Side-chain edits in a nanobody against a cyanobacterial ferredoxin

The nanobody covers a largely helical patch of a cyanobacterial 2Fe-2S ferredoxin, along with an adjoining loop. This surface combines basic and acidic side chains, accessible backbone groups and some nonpolar ground. All complexes described here are computer models, and the binding outcomes drawn from them are predictions rather than measurements.

Target sequence: MTTVRICQHNSCRKQGAAKVLKAFQTLAPDEVSIEPCRCLGHCGNGSMVLVLPDEIWYCRVLPEEVAAIVDRHLIHGQPIKPMLYRKFHPDQN

Starting nanobody: QLQLVESGGGLVQAGGSMRLSCAASRNIDDYVMGWHRQAPGKQRELVAKIGDEFTFYADSVKGRFTISRDNTKNTVYLQMNSLKVEDTAVYYCAARPFTSVSKYWGQGTQVTVSS

Co-folded model of the target and the binder:
């Protein structure tokens, strides 16, 4: 079961996190759980999005980028590497 | 508690246009609104949905259908252009709170596209 957590802490909301939440709630497949949360612990890095259970972290997510995350990651299982939070997803292959 | 009534369906020639309306019994500001359709012998499928400013379209209708909403009238619309025979179906209005997976459904309106 896929869950997307979207930080709604004040610093993330100043970066558009409320619109990011609404975009996920609109665009995501019905079987994906979309959860607002108060703080993910890294709010200084723009709008933060966590995809569970795989623990994939996105930072600085813009509302217009949500459609790509939904299509590429949530539907087709392929995280969007350029959007990943590098602190938790350093470059490797 | 939310009631949805579809209207605007009927018979139309292929290549034609039609607009469906869905009137809600109460305010729809906090709902994701959508249209689904069910063709004979097929499962109900998502056609389009609309939140505050974001929309989704099934690939089969992209560029031909437009979903819109007027929250002051508690109404959602589906403008259907360049209609094809395969668009023939019963079209259902759906409403889902942004924060829930539970849906409310209308009774459906028949759209028939003749060649």

Residues are numbered sequentially along each chain, not by an antibody scheme. Each step edits the best design so far and is compared with it. Edited residues always belong to the nanobody.

1. Phe54→Met is expected to reduce affinity. In CDR2, the phenylalanine ring rests against target Lys22, Ala23, Thr26 and Pro63, whereas the methionine variant cannot be placed reliably. A flexible chain may cover this patch less well than a flat ring.

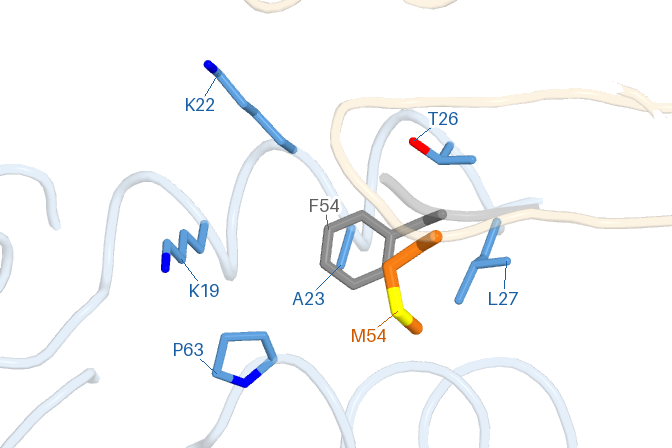
Phe54→Met, with the old side chain in gray, the new one in orange and target residues including Lys22, Ala23, Thr26 and Pro63 in blue. The close-ups each come from a single predicted structure, whose polar contacts are dashed; only those that persist from model to model count as bonds in the text.

2. Phe98→Tyr is expected to enhance affinity, and it is carried forward. This CDR3 ring still lies against target Lys22 and Gln25, although its backbone hydrogen bond to Gln25 disappears, as does the contact of nanobody Glu53 with target Lys19. A hydroxyl may suit these polar surroundings, but the contacts do not explain the gain.

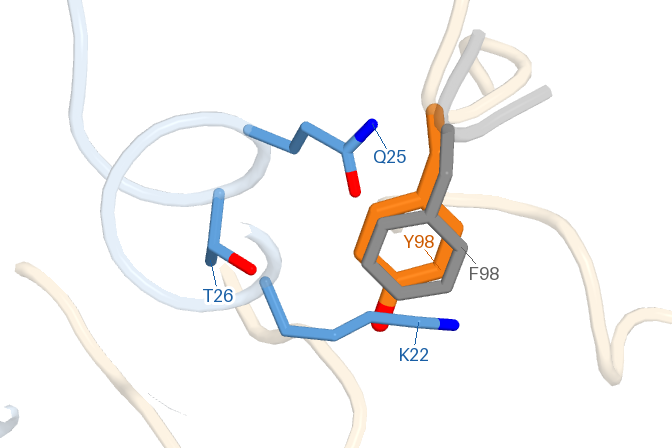
Phe98→Tyr beside target Lys22, Gln25 and Thr26.

3. With Phe56→Tyr + Ser102→Pro, predicted affinity stays about the same. Either ring at CDR2 position 56 only grazes target Leu27, and CDR3 position 102 makes no lasting contact before or after. Neither edit is kept.

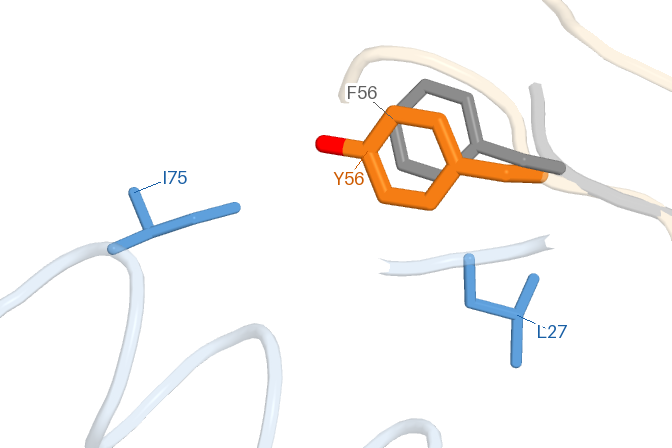
Phe56→Tyr near target Leu27 and Ile75.

4. Phe54→Arg lowers the expected affinity. The ring now sits against target Ala23, Thr26, Leu27 and Pro63, and arginine leaves the binding mode uncertain. A charged group is probably a poor match for these mostly nonpolar neighbors.

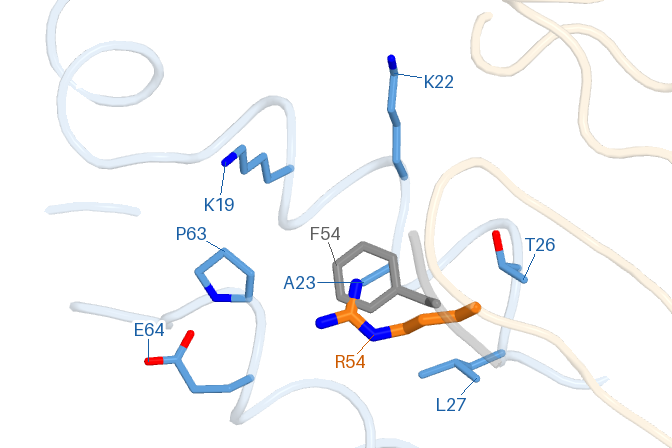
Phe54→Arg among target residues including Ala23, Thr26, Leu27 and Pro63.

5. Phe56→Met + Tyr98→Trp is expected to leave affinity essentially unchanged. Methionine makes fuller contact with target Leu27, while tryptophan keeps the packing against target Lys22 and Gln25 and restores the backbone hydrogen bond. Added contacts need not bring a net benefit, and the pair is set aside.

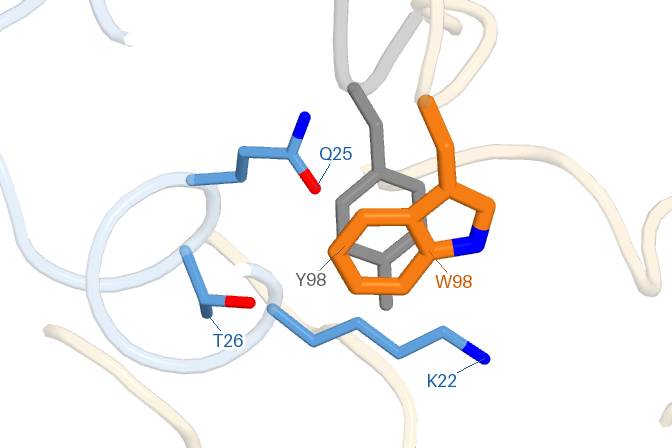
Tyr98→Trp beside target Lys22, Gln25 and Thr26.

6. For Tyr98→Gln, the prediction is reduced affinity. Tyrosine leans on target Lys22 and Gln25, but glutamine yields no dependable complex. Polarity alone seems insufficient here, perhaps because a ring offers a broader face to the carbon chains of those residues.

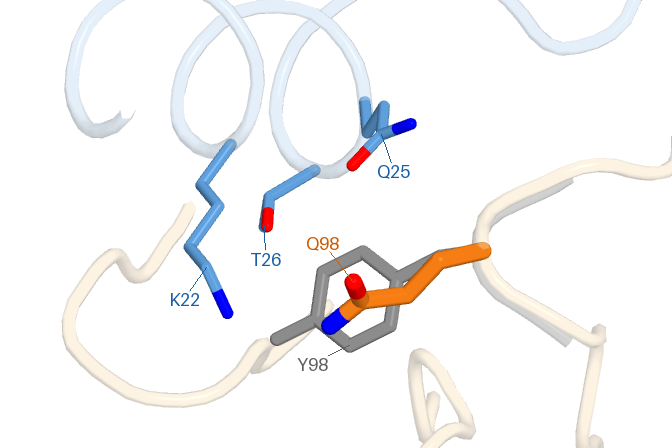
Tyr98→Gln with target Lys22, Gln25 and Thr26.

7. Asp52→Asn is expected to reduce affinity sharply. The CDR2 aspartate forms a salt bridge with target Lys22, and the variant has no convincing placement. Since asparagine is similar in size but neutral, the negative charge is probably what matters.

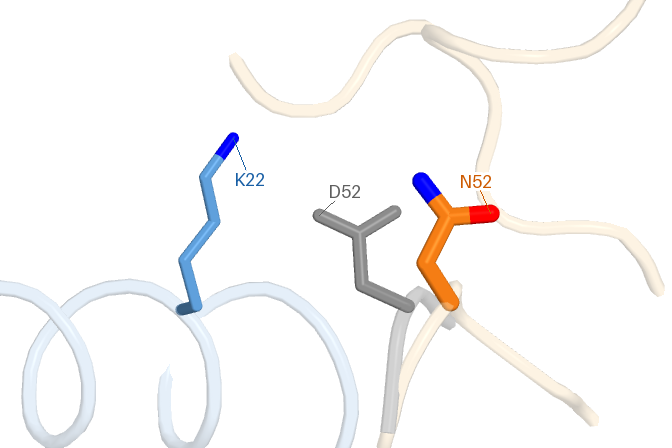
Asp52→Asn next to target Lys22.

8. Thr55→Ala + Thr99→Ser is expected to enhance affinity greatly, and both edits are kept. Before and after, CDR2 position 55 only brushes target Leu27, and CDR3 position 99 only brushes target Gln25. The changes lie elsewhere: nanobody Phe54 trades target Thr26 for Glu64, nanobody Arg96 gains a hydrogen bond to the target's Thr26 backbone, and nanobody Val101 meets target Asp30. Removing branched side chains may let the loops settle differently, though neither edit can be credited alone.

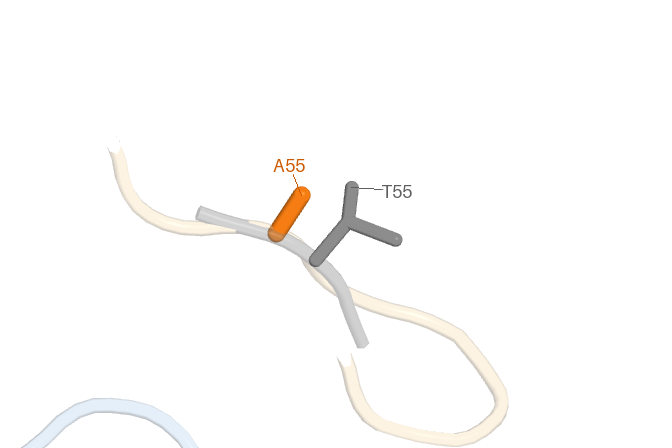
Thr55→Ala, with no target residue close enough to be drawn.

9. Lys103→Leu brings a large drop in expected affinity. The CDR3 lysine forms a salt bridge with target Asp30, while leucine finds no steady partner. The new contacts of nanobody Arg96 and Val101 also vanish, suggesting that a polar link to Asp30 helps position the loop.

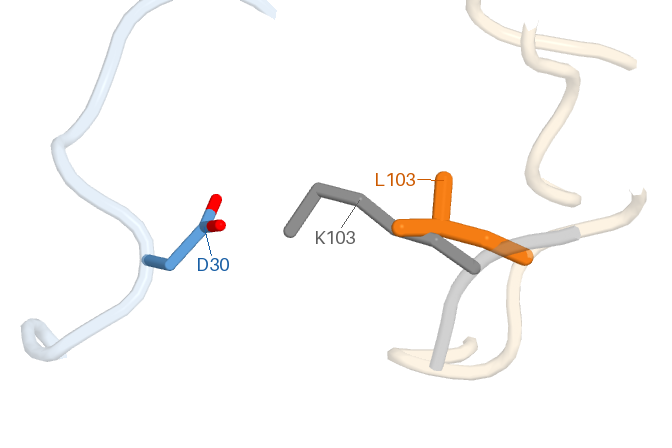
Lys103→Leu near target Asp30.

10. Lys49→Val is expected to reduce affinity greatly. This CDR2 lysine hydrogen-bonds to the backbone of target Thr26 and Ala28 and lies along Leu27. With valine, the modeled complex is unreliable, plausibly because the side chain has neither the reach nor a hydrogen-bond donor.

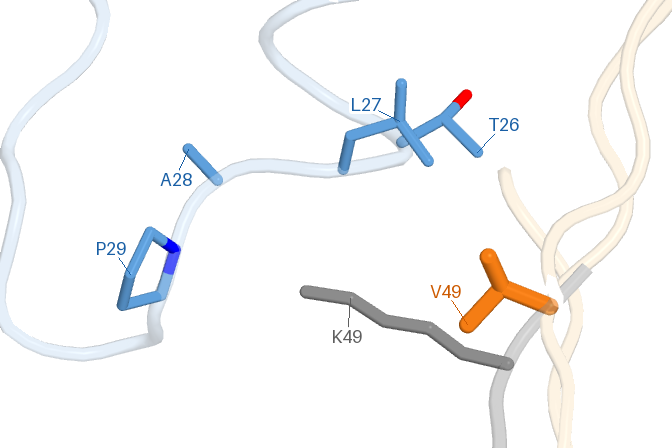
Lys49→Val beside target Thr26, Leu27, Ala28 and Pro29.

11. With Lys49→Met + Asp52→Tyr, expected affinity falls steeply. The edits remove both the amine that bonds to the target backbone and the carboxylate that pairs with target Lys22, and no clear binding mode emerges. Their separate costs cannot be told from this pair.

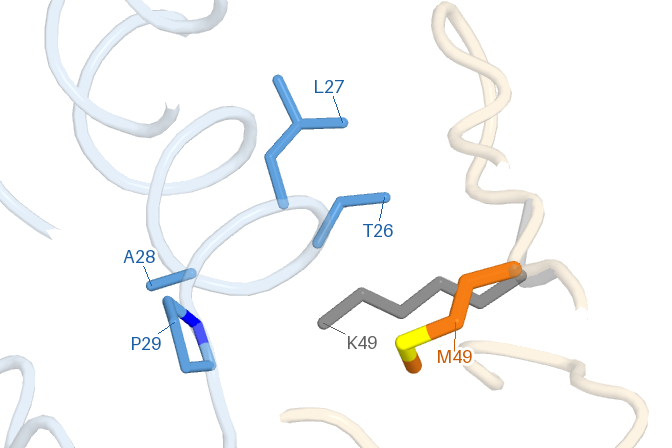
Lys49→Met, with the variant laid onto the earlier design's pose, near target Thr26, Leu27, Ala28 and Pro29.

12. Val32→Leu is expected to reduce affinity substantially. Both side chains touch target Thr26 from CDR1, but with leucine, nanobody Arg96 loses its hydrogen bonds to the backbone of target Gln25 and Thr26. Nanobody Lys49 also leaves target Leu27, while gaining a salt bridge to Asp30. The extra bulk appears to disturb neighboring interactions.

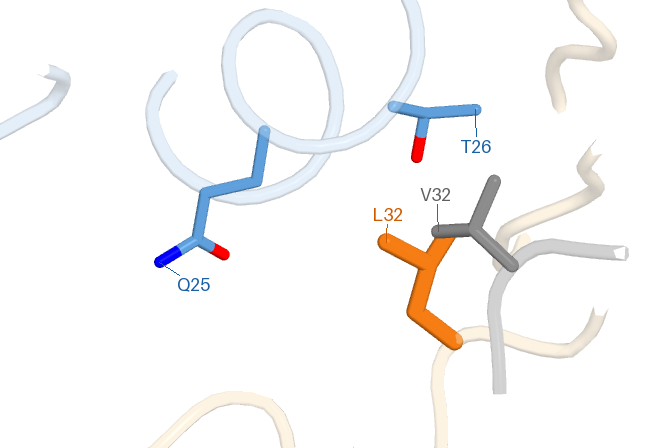
Val32→Leu beside target Gln25 and Thr26.

13. For Lys49→His, much weaker binding is predicted. Lysine reaches the backbone of target Thr26 and Ala28, whereas the histidine variant cannot be positioned with confidence. Histidine can donate a hydrogen bond, but being shorter and mostly neutral probably makes it a poor substitute.

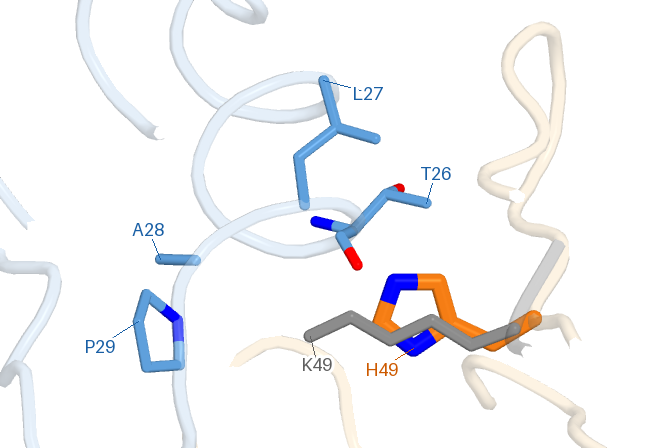
Lys49→His with target Thr26, Leu27, Ala28 and Pro29.

14. Val32→Leu + Ser99→Asp is expected to reduce affinity markedly. Valine rests on target Thr26 and serine skims target Gln25, but the new contacts are unresolved. Leucine was already costly alone, so the aspartate's effect remains unknown.

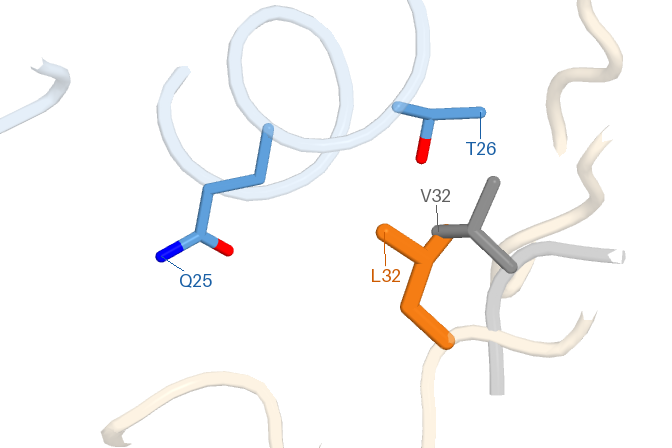
Val32→Leu in the paired variant, near target Gln25 and Thr26.

15. Phe56→Gln + Tyr98→Arg greatly lowers the expected affinity. In the best design so far, Phe56 contacts target Ile75 and Tyr98 covers target Lys22 and Gln25. Without these rings, no trustworthy arrangement appears. Lost packing may contribute, as may repulsion between arginine and Lys22.

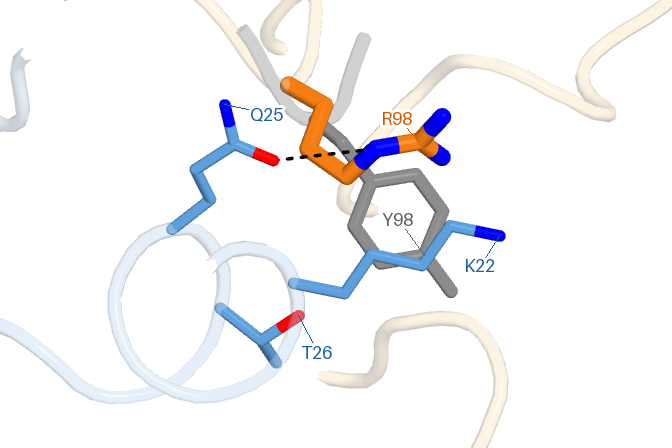
Tyr98→Arg beside target Lys22, Gln25 and Thr26.

16. With Phe56→Trp + Tyr98→Ile, a large loss of affinity is expected. Isoleucine still meets target Lys22 and Gln25, but tryptophan makes only glancing contact with target Leu27, Asp71 and Ile75. Nanobody Phe54 loses target Glu64, and nanobody Val101 loses target Asp30. Either change in shape could be responsible.

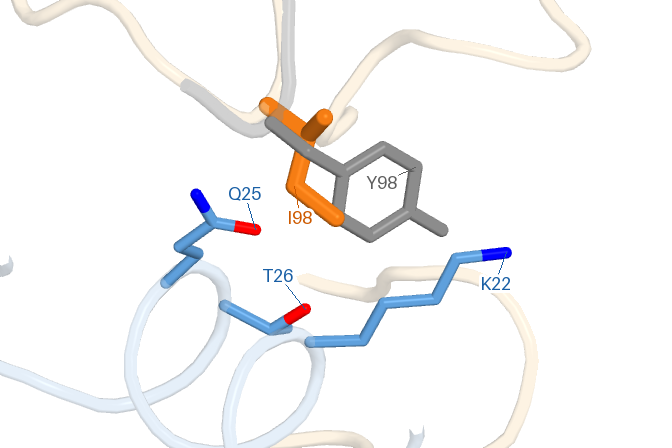
Tyr98→Ile with target Lys22, Gln25 and Thr26.

17. Lys103→Tyr is expected to enhance affinity, and it is kept. Tyrosine replaces the salt bridge to target Asp30 with a hydrogen bond and packing, while nanobody Arg96 takes up a salt bridge to that same aspartate. Set beside the leucine result, this suggests that position 103 needs to engage Asp30 but need not carry a charge.

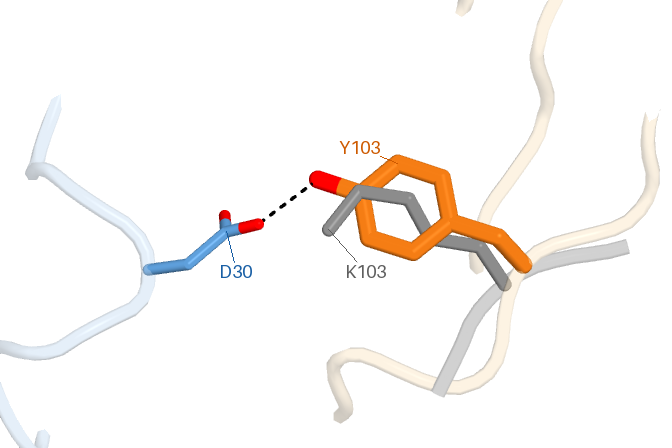
Lys103→Tyr next to target Asp30.

The best design overall carries Thr55→Ala + Phe98→Tyr + Thr99→Ser + Lys103→Tyr. It is predicted to bind far more strongly than the starting nanobody, and its interface is modeled with confidence.

Final nanobody: QLQLVESGGGLVQAGGSMRLSCAASRNIDDYVMGWHRQAPGKQRELVAKIGDEFAFYADSVKGRFTISRDNTKNTVYLQMNSLKVEDTAVYYCAARPYSSVSYYWGQGTQVTVSS

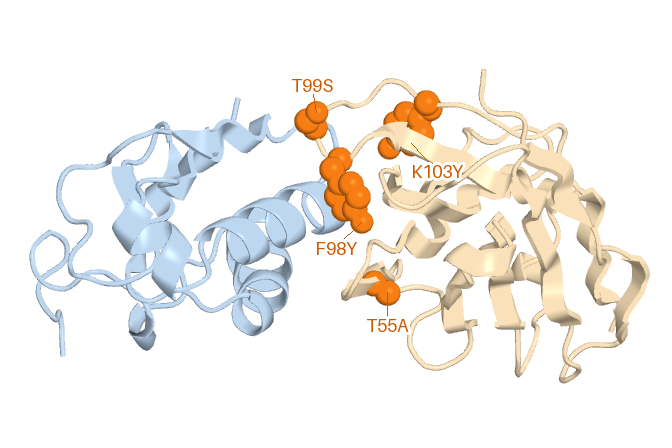
The whole final complex, with the target in pale blue, the nanobody in pale orange and side chains that differ from the start as orange spheres.

Against this target, the predictions favor well-placed polar anchors flanked by aromatic rings. The binder's Lys49 and Arg96 supply long hydrogen-bond donors for the target backbone from Gln25 to Ala28, and its Asp52 supplies a negative charge for target Lys22. Target Asp30 is best served by tyrosine at binder position 103, together with Arg96.

For packing, the models prefer a binder with compact valine at 32, phenylalanine at 54 and an aromatic ring at 98, where tyrosine outdoes phenylalanine. Small residues at 55 and 99 are favored as a pair. Position 56 seems more tolerant, though it is never edited alone. The predictions argue against replacing Lys49, neutralizing Asp52, enlarging Val32, removing the ring at 54 or 98, or facing target Asp30 with a purely nonpolar side chain at 103.